# Editing a minibinder against a bacterial carrier domain

Target sequence: MRPQSEDELADLIINWVRENKQTNGSTPVAINRETDLLKSGLLDSFGFIDLIVFIESHNGFKVELTDVDPEEFSVVRGLSRIVMRNHE

Starting binder sequence: SSRYSEAIREIFAEVEREASFKEFVRFIIEFLKILKENGPENIEGADRRGVEKFEELLARLRQ

Co-folded model of the target and the binder:
């Protein structure tokens, strides 16, 4: 069953990141809705691309990329809003 | 893994180093559009188009 809300999608994203993050750093990085997944170093660009593919293929979303704000797209909450606004 | 060619990985690395963060994320968005055009399972096709499309951007960043 796919996420029905921004909060559910944000939880899905956070769980995926925990399983797929780069762990070469020794310092723990907080993963919450305010986390920037790229600036934080949790994911490299290809890891982030894989996240988008995961959201689409496993959850039946089509992520609309037209007019996406790049400053929100890499942040957990912003990405969740972008995905859900086209599937509410 | 080697899902993406060395060429496209080098382009992404250079953009990450040389562009603002905003432009780097915009670059990722454009590559995602190419992926969607080729089907997400056809990474080889998207990789090839990505190299072709973004070569000009990379050349500008290296100036």
């Amino acid at each position: 069953m796919r996420p029905q809300s921004e909060d559910e999608l944000a939880d899905l994203i956070i769980n995926w990141v925990r399983e797929n993050k780069q762990t070469n750093g020794s310092t723990p990085v907080a993963i919450n809705r305010e986390t920037d997944l790229l600036k934080s170093g949790l994911l490299d660009s290809f890891g982030f691309i894989d996240l988008i593919v995961f959201i689409e293929s496993h959850n039946g979303f089509k992520v609309e990329l037209t007019d996406v704000d790049p400053e929100e797209f890499s942040v957990v909450r912003g990405l969740s809003r972008i995905v859900m606004r086209n599937h509410e | 893994s080697s899902r993406y060619s060395e060429a496209i990985r080098e382009i992404f690395a250079e953009v990450e180093r040389e562009a603002s963060f905003k432009e780097f994320v915009r670059f990722i968005i454009e590559f995602l559009k190419i992926l969607k055009e080729n089907g997400p399972e056809n990474i080889e096709g998207a990789d090839r188009r990505g190299v072709e499309k973004f070569e000009e951007l990379l050349a500008r960043l290296r100036q």

The target is a bacterial carrier domain-containing protein, possibly just one domain of it. The 63-residue binder lays its second helix across a hydrophobic patch that includes target L38, F48, I49, I52, L65 and F73, while its first helix covers target F46. Acidic target residues D50, E56 and E71 border the site.

All structures and binding changes here come from a prediction model, with nothing measured in the lab. Each design is built on, and compared with, the best so far, called the reference.

## 1. I8G+K33S

Problem: Binder I8, in helix 1, grazes target F46, and K33, in helix 2, rests against target L65. What happens when both shrink?

Solution: The modelled interaction gets weaker, so the start remains the reference. G8 still skims F46, but S33 hardly reaches L65. Lost packing may contribute, as may glycine's tendency to destabilize helices.

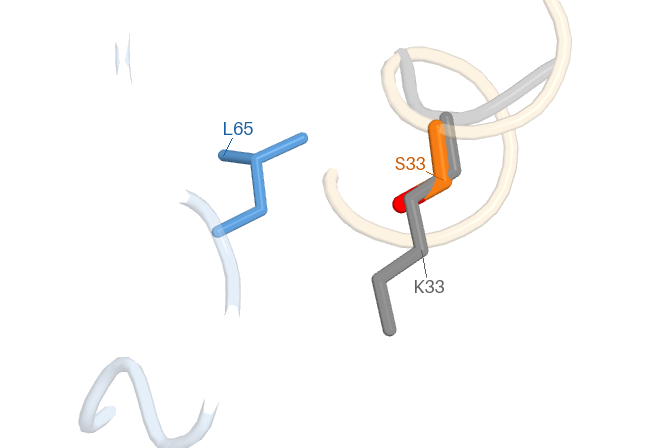
K33S beside target L65, with the old side chain gray, the new one orange and the target blue. Only one of the repeated predictions is pictured each time, with dashes for its possible hydrogen bonds; only those that persist from model to model count as bonds in the text.

## 2. R3Q+I28Q

Problem: Binder loop residue R3 forms a salt bridge with target D50, while I28, in helix 2, nestles among target L38, S45, F48 and I49. How does glutamine fare at both?

Solution: It comes out behind in the prediction, and both edits are dropped. Q3 only brushes D50. Q28 hydrogen-bonds to the S45 backbone and keeps I49 but loses L38 and F48. A hydrogen bond probably cannot repay the lost salt bridge and hydrophobic packing.

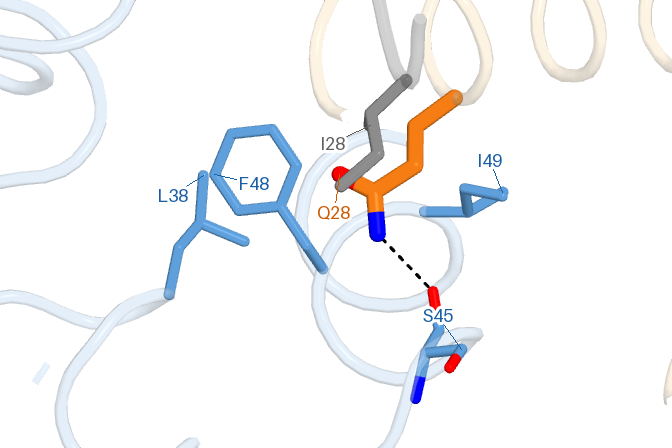
I28Q among target L38, S45, F48 and I49.

## 3. F12M+K36Q

Problem: Binder F12, in helix 1, leans on target F46. K36, in helix 2, pairs with target E56, hydrogen-bonds to the V63 backbone and touches L65. What do methionine and glutamine change?

Solution: The pair is predicted to strengthen binding and becomes the reference. M12 touches target S45 as well as F46. Q36 trades the E56 salt bridge for a hydrogen bond, keeps V63 and L65, and adds target K62. A neutral amide may sit more comfortably beside that lysine, though either edit could be responsible.

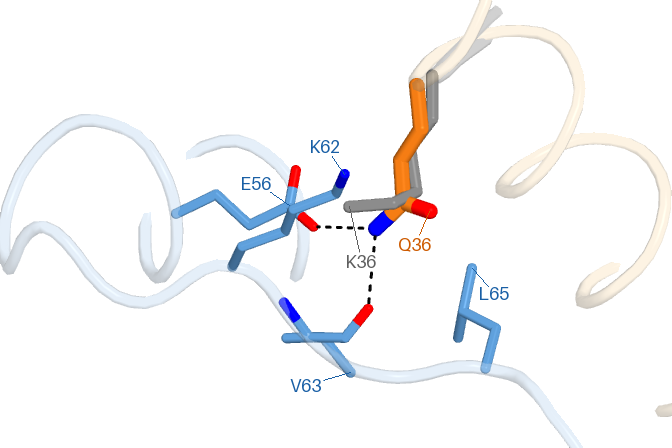
K36Q with target E56, K62, V63 and L65.

## 4. K22W+Q36W

Problem: Binder K22, in helix 2, touches target P70 and forms a salt bridge with E71. Q36 hydrogen-bonds to target E56 and V63. How does tryptophan do in their place?

Solution: The design is inferior by the score and is set aside. W22 retains only P70, and W36 merely lies against V63. The bulky rings apparently fail to make up for the polar bonds they remove.

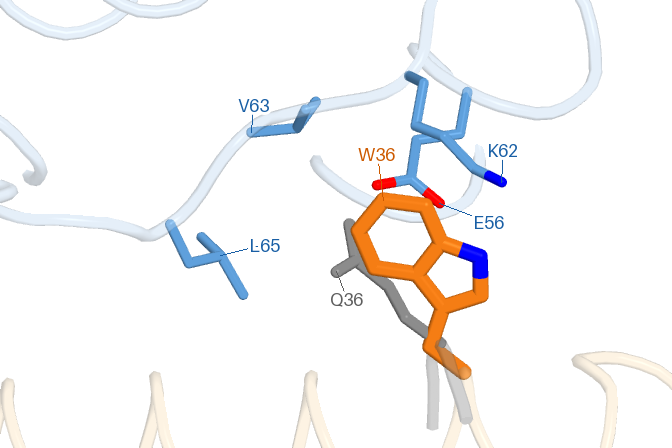
Q36W with target E56, K62, V63 and L65.

## 5. G45E+F54L

Problem: Binder G45 and F54 sit in helix 3, with no lasting hold on the target. What follows from making them glutamate and leucine?

Solution: The modelled interaction gets stronger, giving a new reference. Neither new residue engages the target, while binder M12 loses target S45 and binder F31 loses a contact with F46. The contacts do not explain the gain, though both edits may favor helix formation.

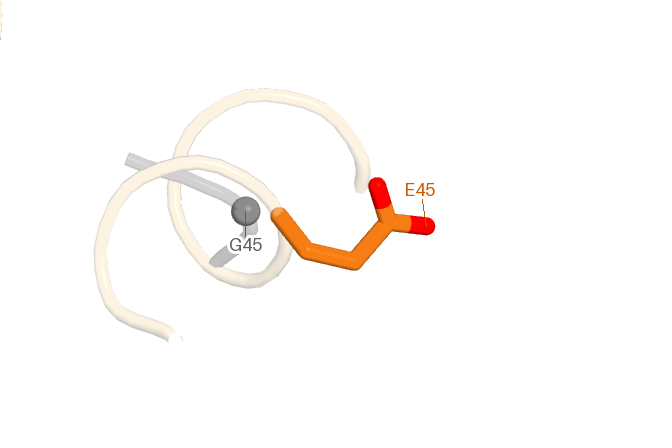
G45E, with no target residue near enough to draw.

## 6. I8M+I28V

Problem: Binder I8 now rests on target F46, and I28 meets target L38, S45, F48 and I49. What if the first lengthens and the second shortens?

Solution: The edits are predicted to be tolerated, without gain, so the reference stays. M8 keeps F46, while V28 holds only F48 and I49. Binder F24 picks up L38, perhaps compensating for the smaller valine.

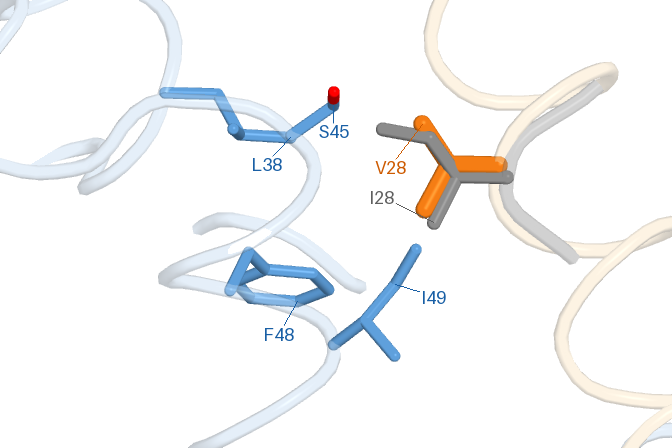
I28V among target L38, S45, F48 and I49.

## 7. I29F+F31L

Problem: In helix 2, binder I29 touches target V68, P70 and F73, and F31 touches target I49. What comes of adding one aromatic ring and removing another?

Solution: The design comes out far behind in the prediction and is dropped. L31 keeps I49, and F29 swaps P70 for L65. Despite new contacts elsewhere, binder V25 loses F73 and I28 loses F48, suggesting that the ring at 29 disturbs how the helix sits.

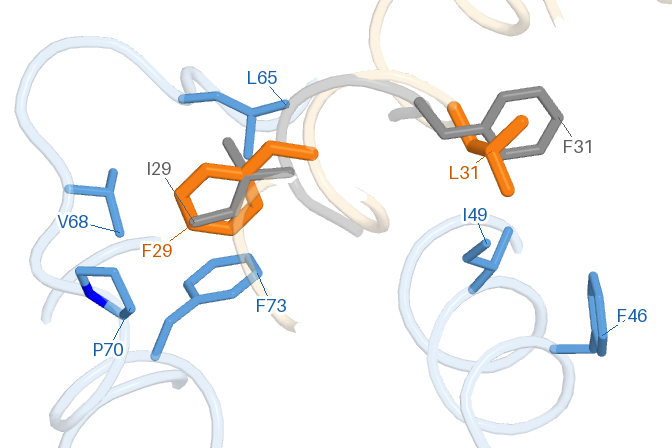
I29F+F31L with target F46, I49, L65, V68, P70 and F73.

## 8. I28V+L32M

Problem: Binder I28 contacts target L38, S45, F48 and I49, and L32, a turn along, contacts target I49, I52 and F73. How do valine and methionine work together here?

Solution: They are predicted to weaken binding, and the reference stands. M32 adds F48, but V28 keeps only I49 and binder V25 loses F73. Since I28V is tolerated in design 6, methionine or the combination is the likelier cause.

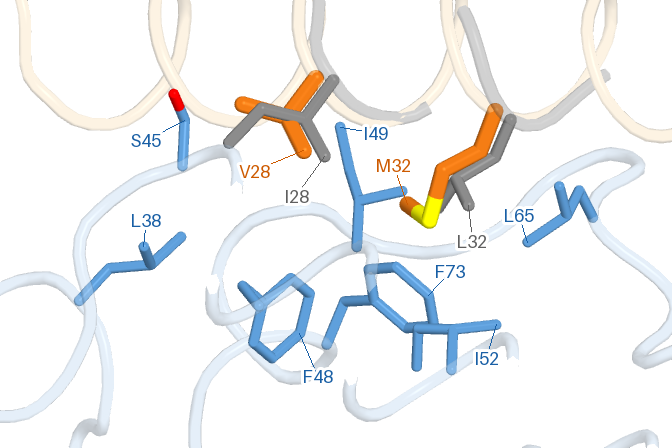
I28V+L32M with target L38, S45, F48, I49, I52, L65 and F73.

## 9. R3Y+I28R

Problem: Binder R3 pairs with target D50, and I28 sits in the hydrophobic patch. What do tyrosine and arginine do there?

Solution: The modelled interaction gets much weaker, and neither edit is kept. The binder docks differently, with Y3 off the target and R28 hydrogen-bonding to S45 while touching F46 and I49. The cost of burying a charge plausibly drives the rearrangement.

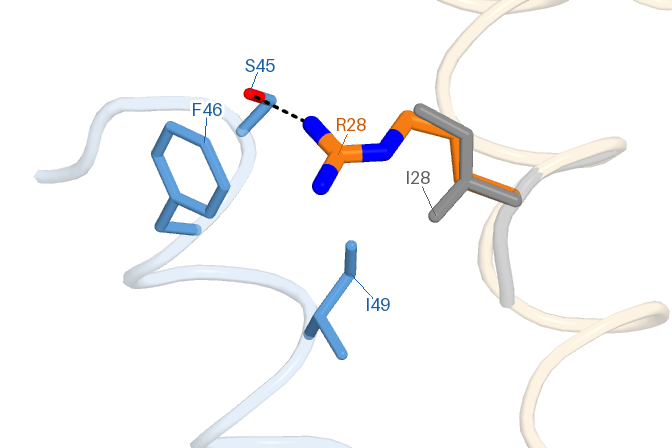
I28R with target S45, F46 and I49, the old binder overlaid on the new pose.

## 10. F24M+I29L

Problem: In helix 2, binder F24 lies against target S45, and I29 against target V68, P70 and F73. How do other hydrophobic residues compare?

Solution: The design is about level by the score, leaving the reference in place. M24 grazes S45, which gains a hydrogen bond from binder E16, and L29 keeps V68 and F73. Conservative swaps seem to let gains and losses balance.

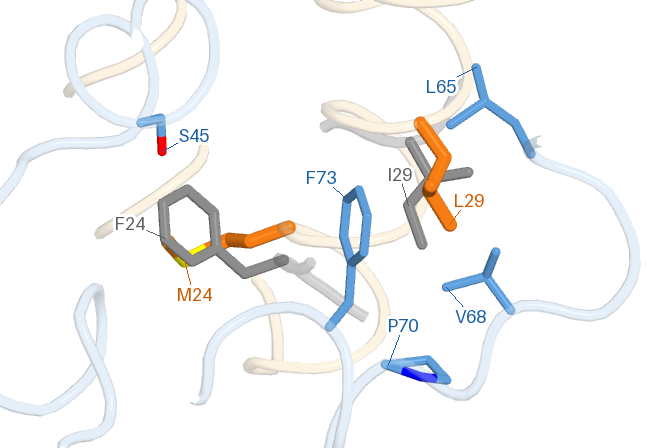
F24M+I29L with target S45, L65, V68, P70 and F73.

## 11. I8L+P40V

Problem: Binder I8 touches target F46, while loop residue P40 no longer holds its starting contact with target V53. What do leucine and valine bring?

Solution: This design is superior by the score and becomes the reference. L8 keeps F46, V40 reaches V53, and binder Y4 now touches and hydrogen-bonds to target D50. Replacing a rigid proline may let the loop settle, although the edits are not tested separately.

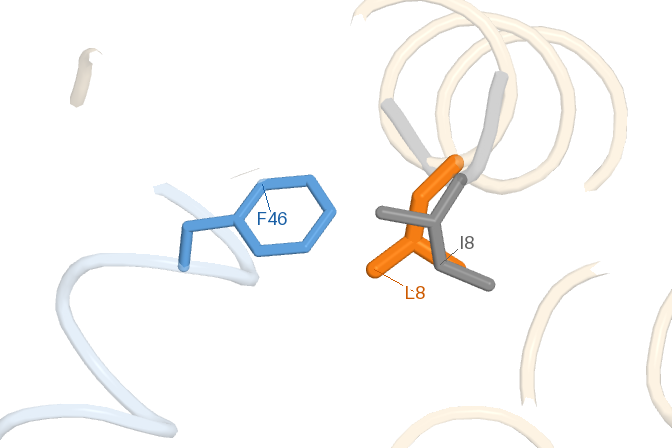
I8L beside target F46.

## 12. Y4M+L32F

Problem: Binder loop residue Y4 rests on target F46 and hydrogen-bonds to D50, while L32 meets target I49, I52 and F73. What happens with methionine and phenylalanine?

Solution: The pair is predicted to be severely damaging and is discarded. M4 keeps only F46, and binder R3 also loses its salt bridge to D50. F32 leaves I49 and F73 for V53, E56 and L65, suggesting that the ring cannot fit leucine's space.

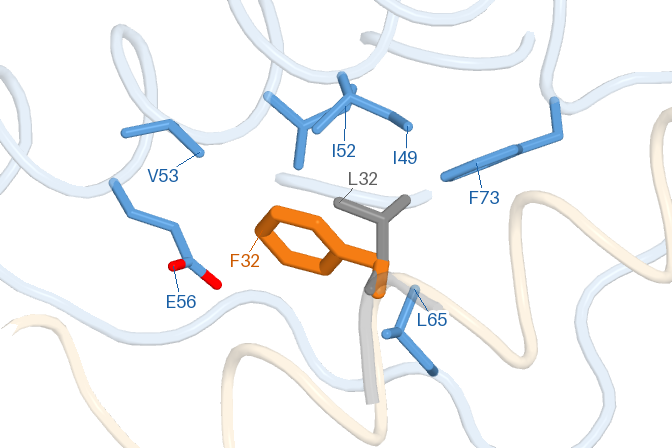
L32F with target I49, I52, V53, E56, L65 and F73.

## 13. R9Q+K22E

Problem: Binder R9, in helix 1, lies against target F46, and K22 touches target P70 and pairs with E71. What if one charge is removed and the other reversed?

Solution: Predicted binding is essentially unchanged, and so is the reference. Q9 keeps F46, and E22 keeps P70 but loses E71. That salt bridge appears dispensable, perhaps because water competes for it.

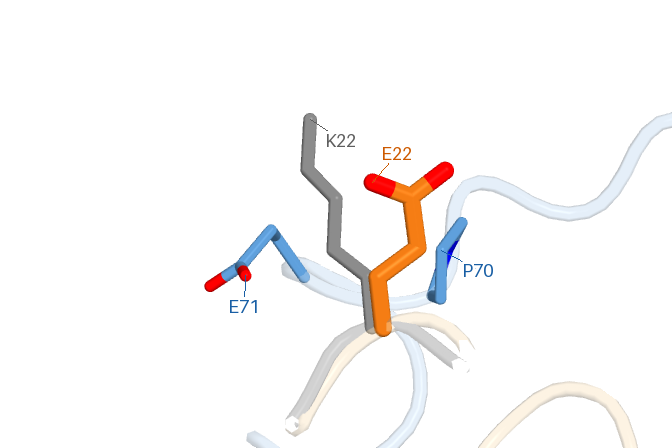
K22E with target P70 and E71.

## 14. F24V+V25W

Problem: Binder F24 touches target S45, and its neighbor V25 touches target P70 and F73. What does shifting the bulk from one to the other do?

Solution: The design comes out behind in the prediction and is not kept. V24 skims S45, while W25 adds target L38 and F48. However, binder K22 and R26 lose P70, and R9 loses F46. Tryptophan may gain its contacts by displacing other residues.

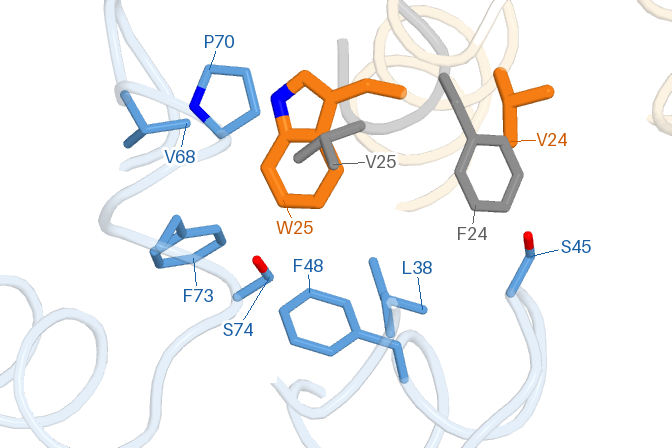
F24V+V25W with target L38, S45, F48, V68, P70, F73 and S74.

## 15. Y4F+K22P

Problem: Binder Y4 engages target F46 and D50, and K22 engages target P70 and E71. What is the effect of removing the hydroxyl and introducing a proline?

Solution: The pair is predicted to be tolerated but does not displace the reference. F4 exchanges D50 for I49, and P22 touches both partners without the salt bridge. New packing may offset the lost hydrogen bond, and proline probably fits because it lies near the start of its helix.

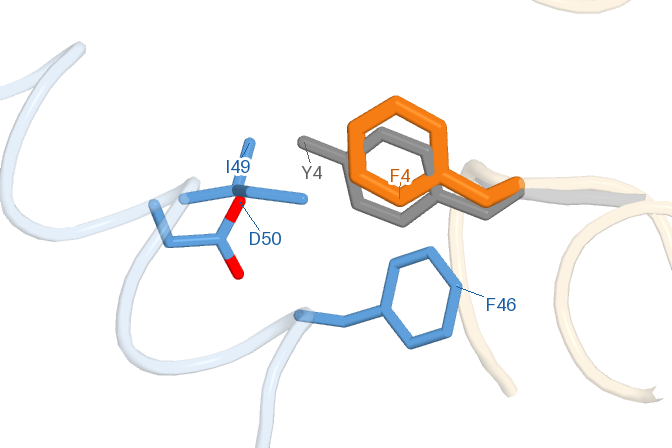
Y4F with target F46, I49 and D50.

## 16. I29Q+L32F

Problem: Binder I29 now contacts target V68 and F73, and L32 contacts target I49, I52 and F73. How do an amide and a ring fare here?

Solution: The design is far inferior by the score and is dropped. Q29 gives up its hydrophobic partners for a hydrogen bond to the target L65 backbone, and F32 again leaves I49 and F73. The echo of design 12 points to L32F, though Q29 may add to the loss.

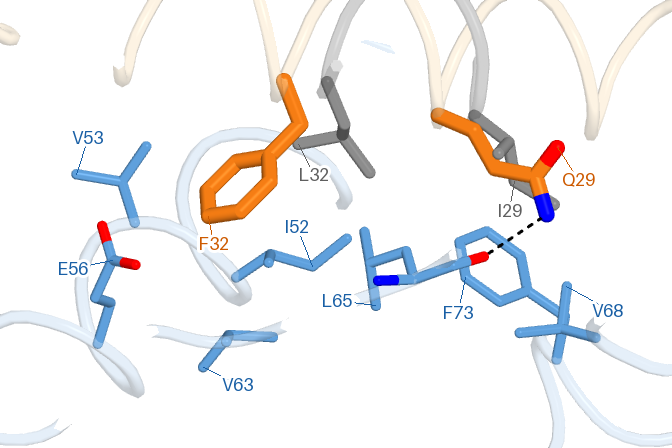
I29Q+L32F with target I52, V53, E56, V63, L65, V68 and F73.

## What the target wants

The best design is number 11, which carries F12M+K36Q, G45E+F54L and I8L+P40V and comes out far ahead of the start in the prediction.

Final binder sequence: SSRYSEALREIMAEVEREASFKEFVRFIIEFLKILQENGVENIEEADRRGVEKLEELLARLRQ

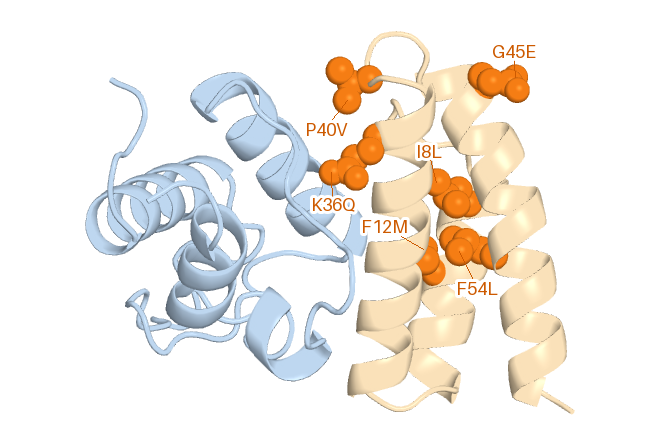
The final complex, with the target pale blue, the binder pale orange and side chains that differ from the start as orange spheres.

The predictions favor modestly sized aliphatic residues on binder helix 2, with V25, I28, I29 and L32 covering the patch around target F48, I49 and F73. Binder Y4, L8, R9 and M12 surround target F46, and R3 pairs with target D50. At the edge, the favored design has glutamine at 36, hydrogen-bonding to target E56 and the nearby backbone, and valine at 40 against target V53. Helix-friendly residues at binder 45 and 54 may help indirectly, while position 22 appears not to need its charge.

Because edits come in pairs, individual effects remain inferences. Still, the predictions argue against aromatic bulk at binder 25, 29, 32 or 36, and against polar or charged residues at 28 or 29. On this surface, a side chain that preserves its neighbors' fit seems worth more than one that adds contacts of its own.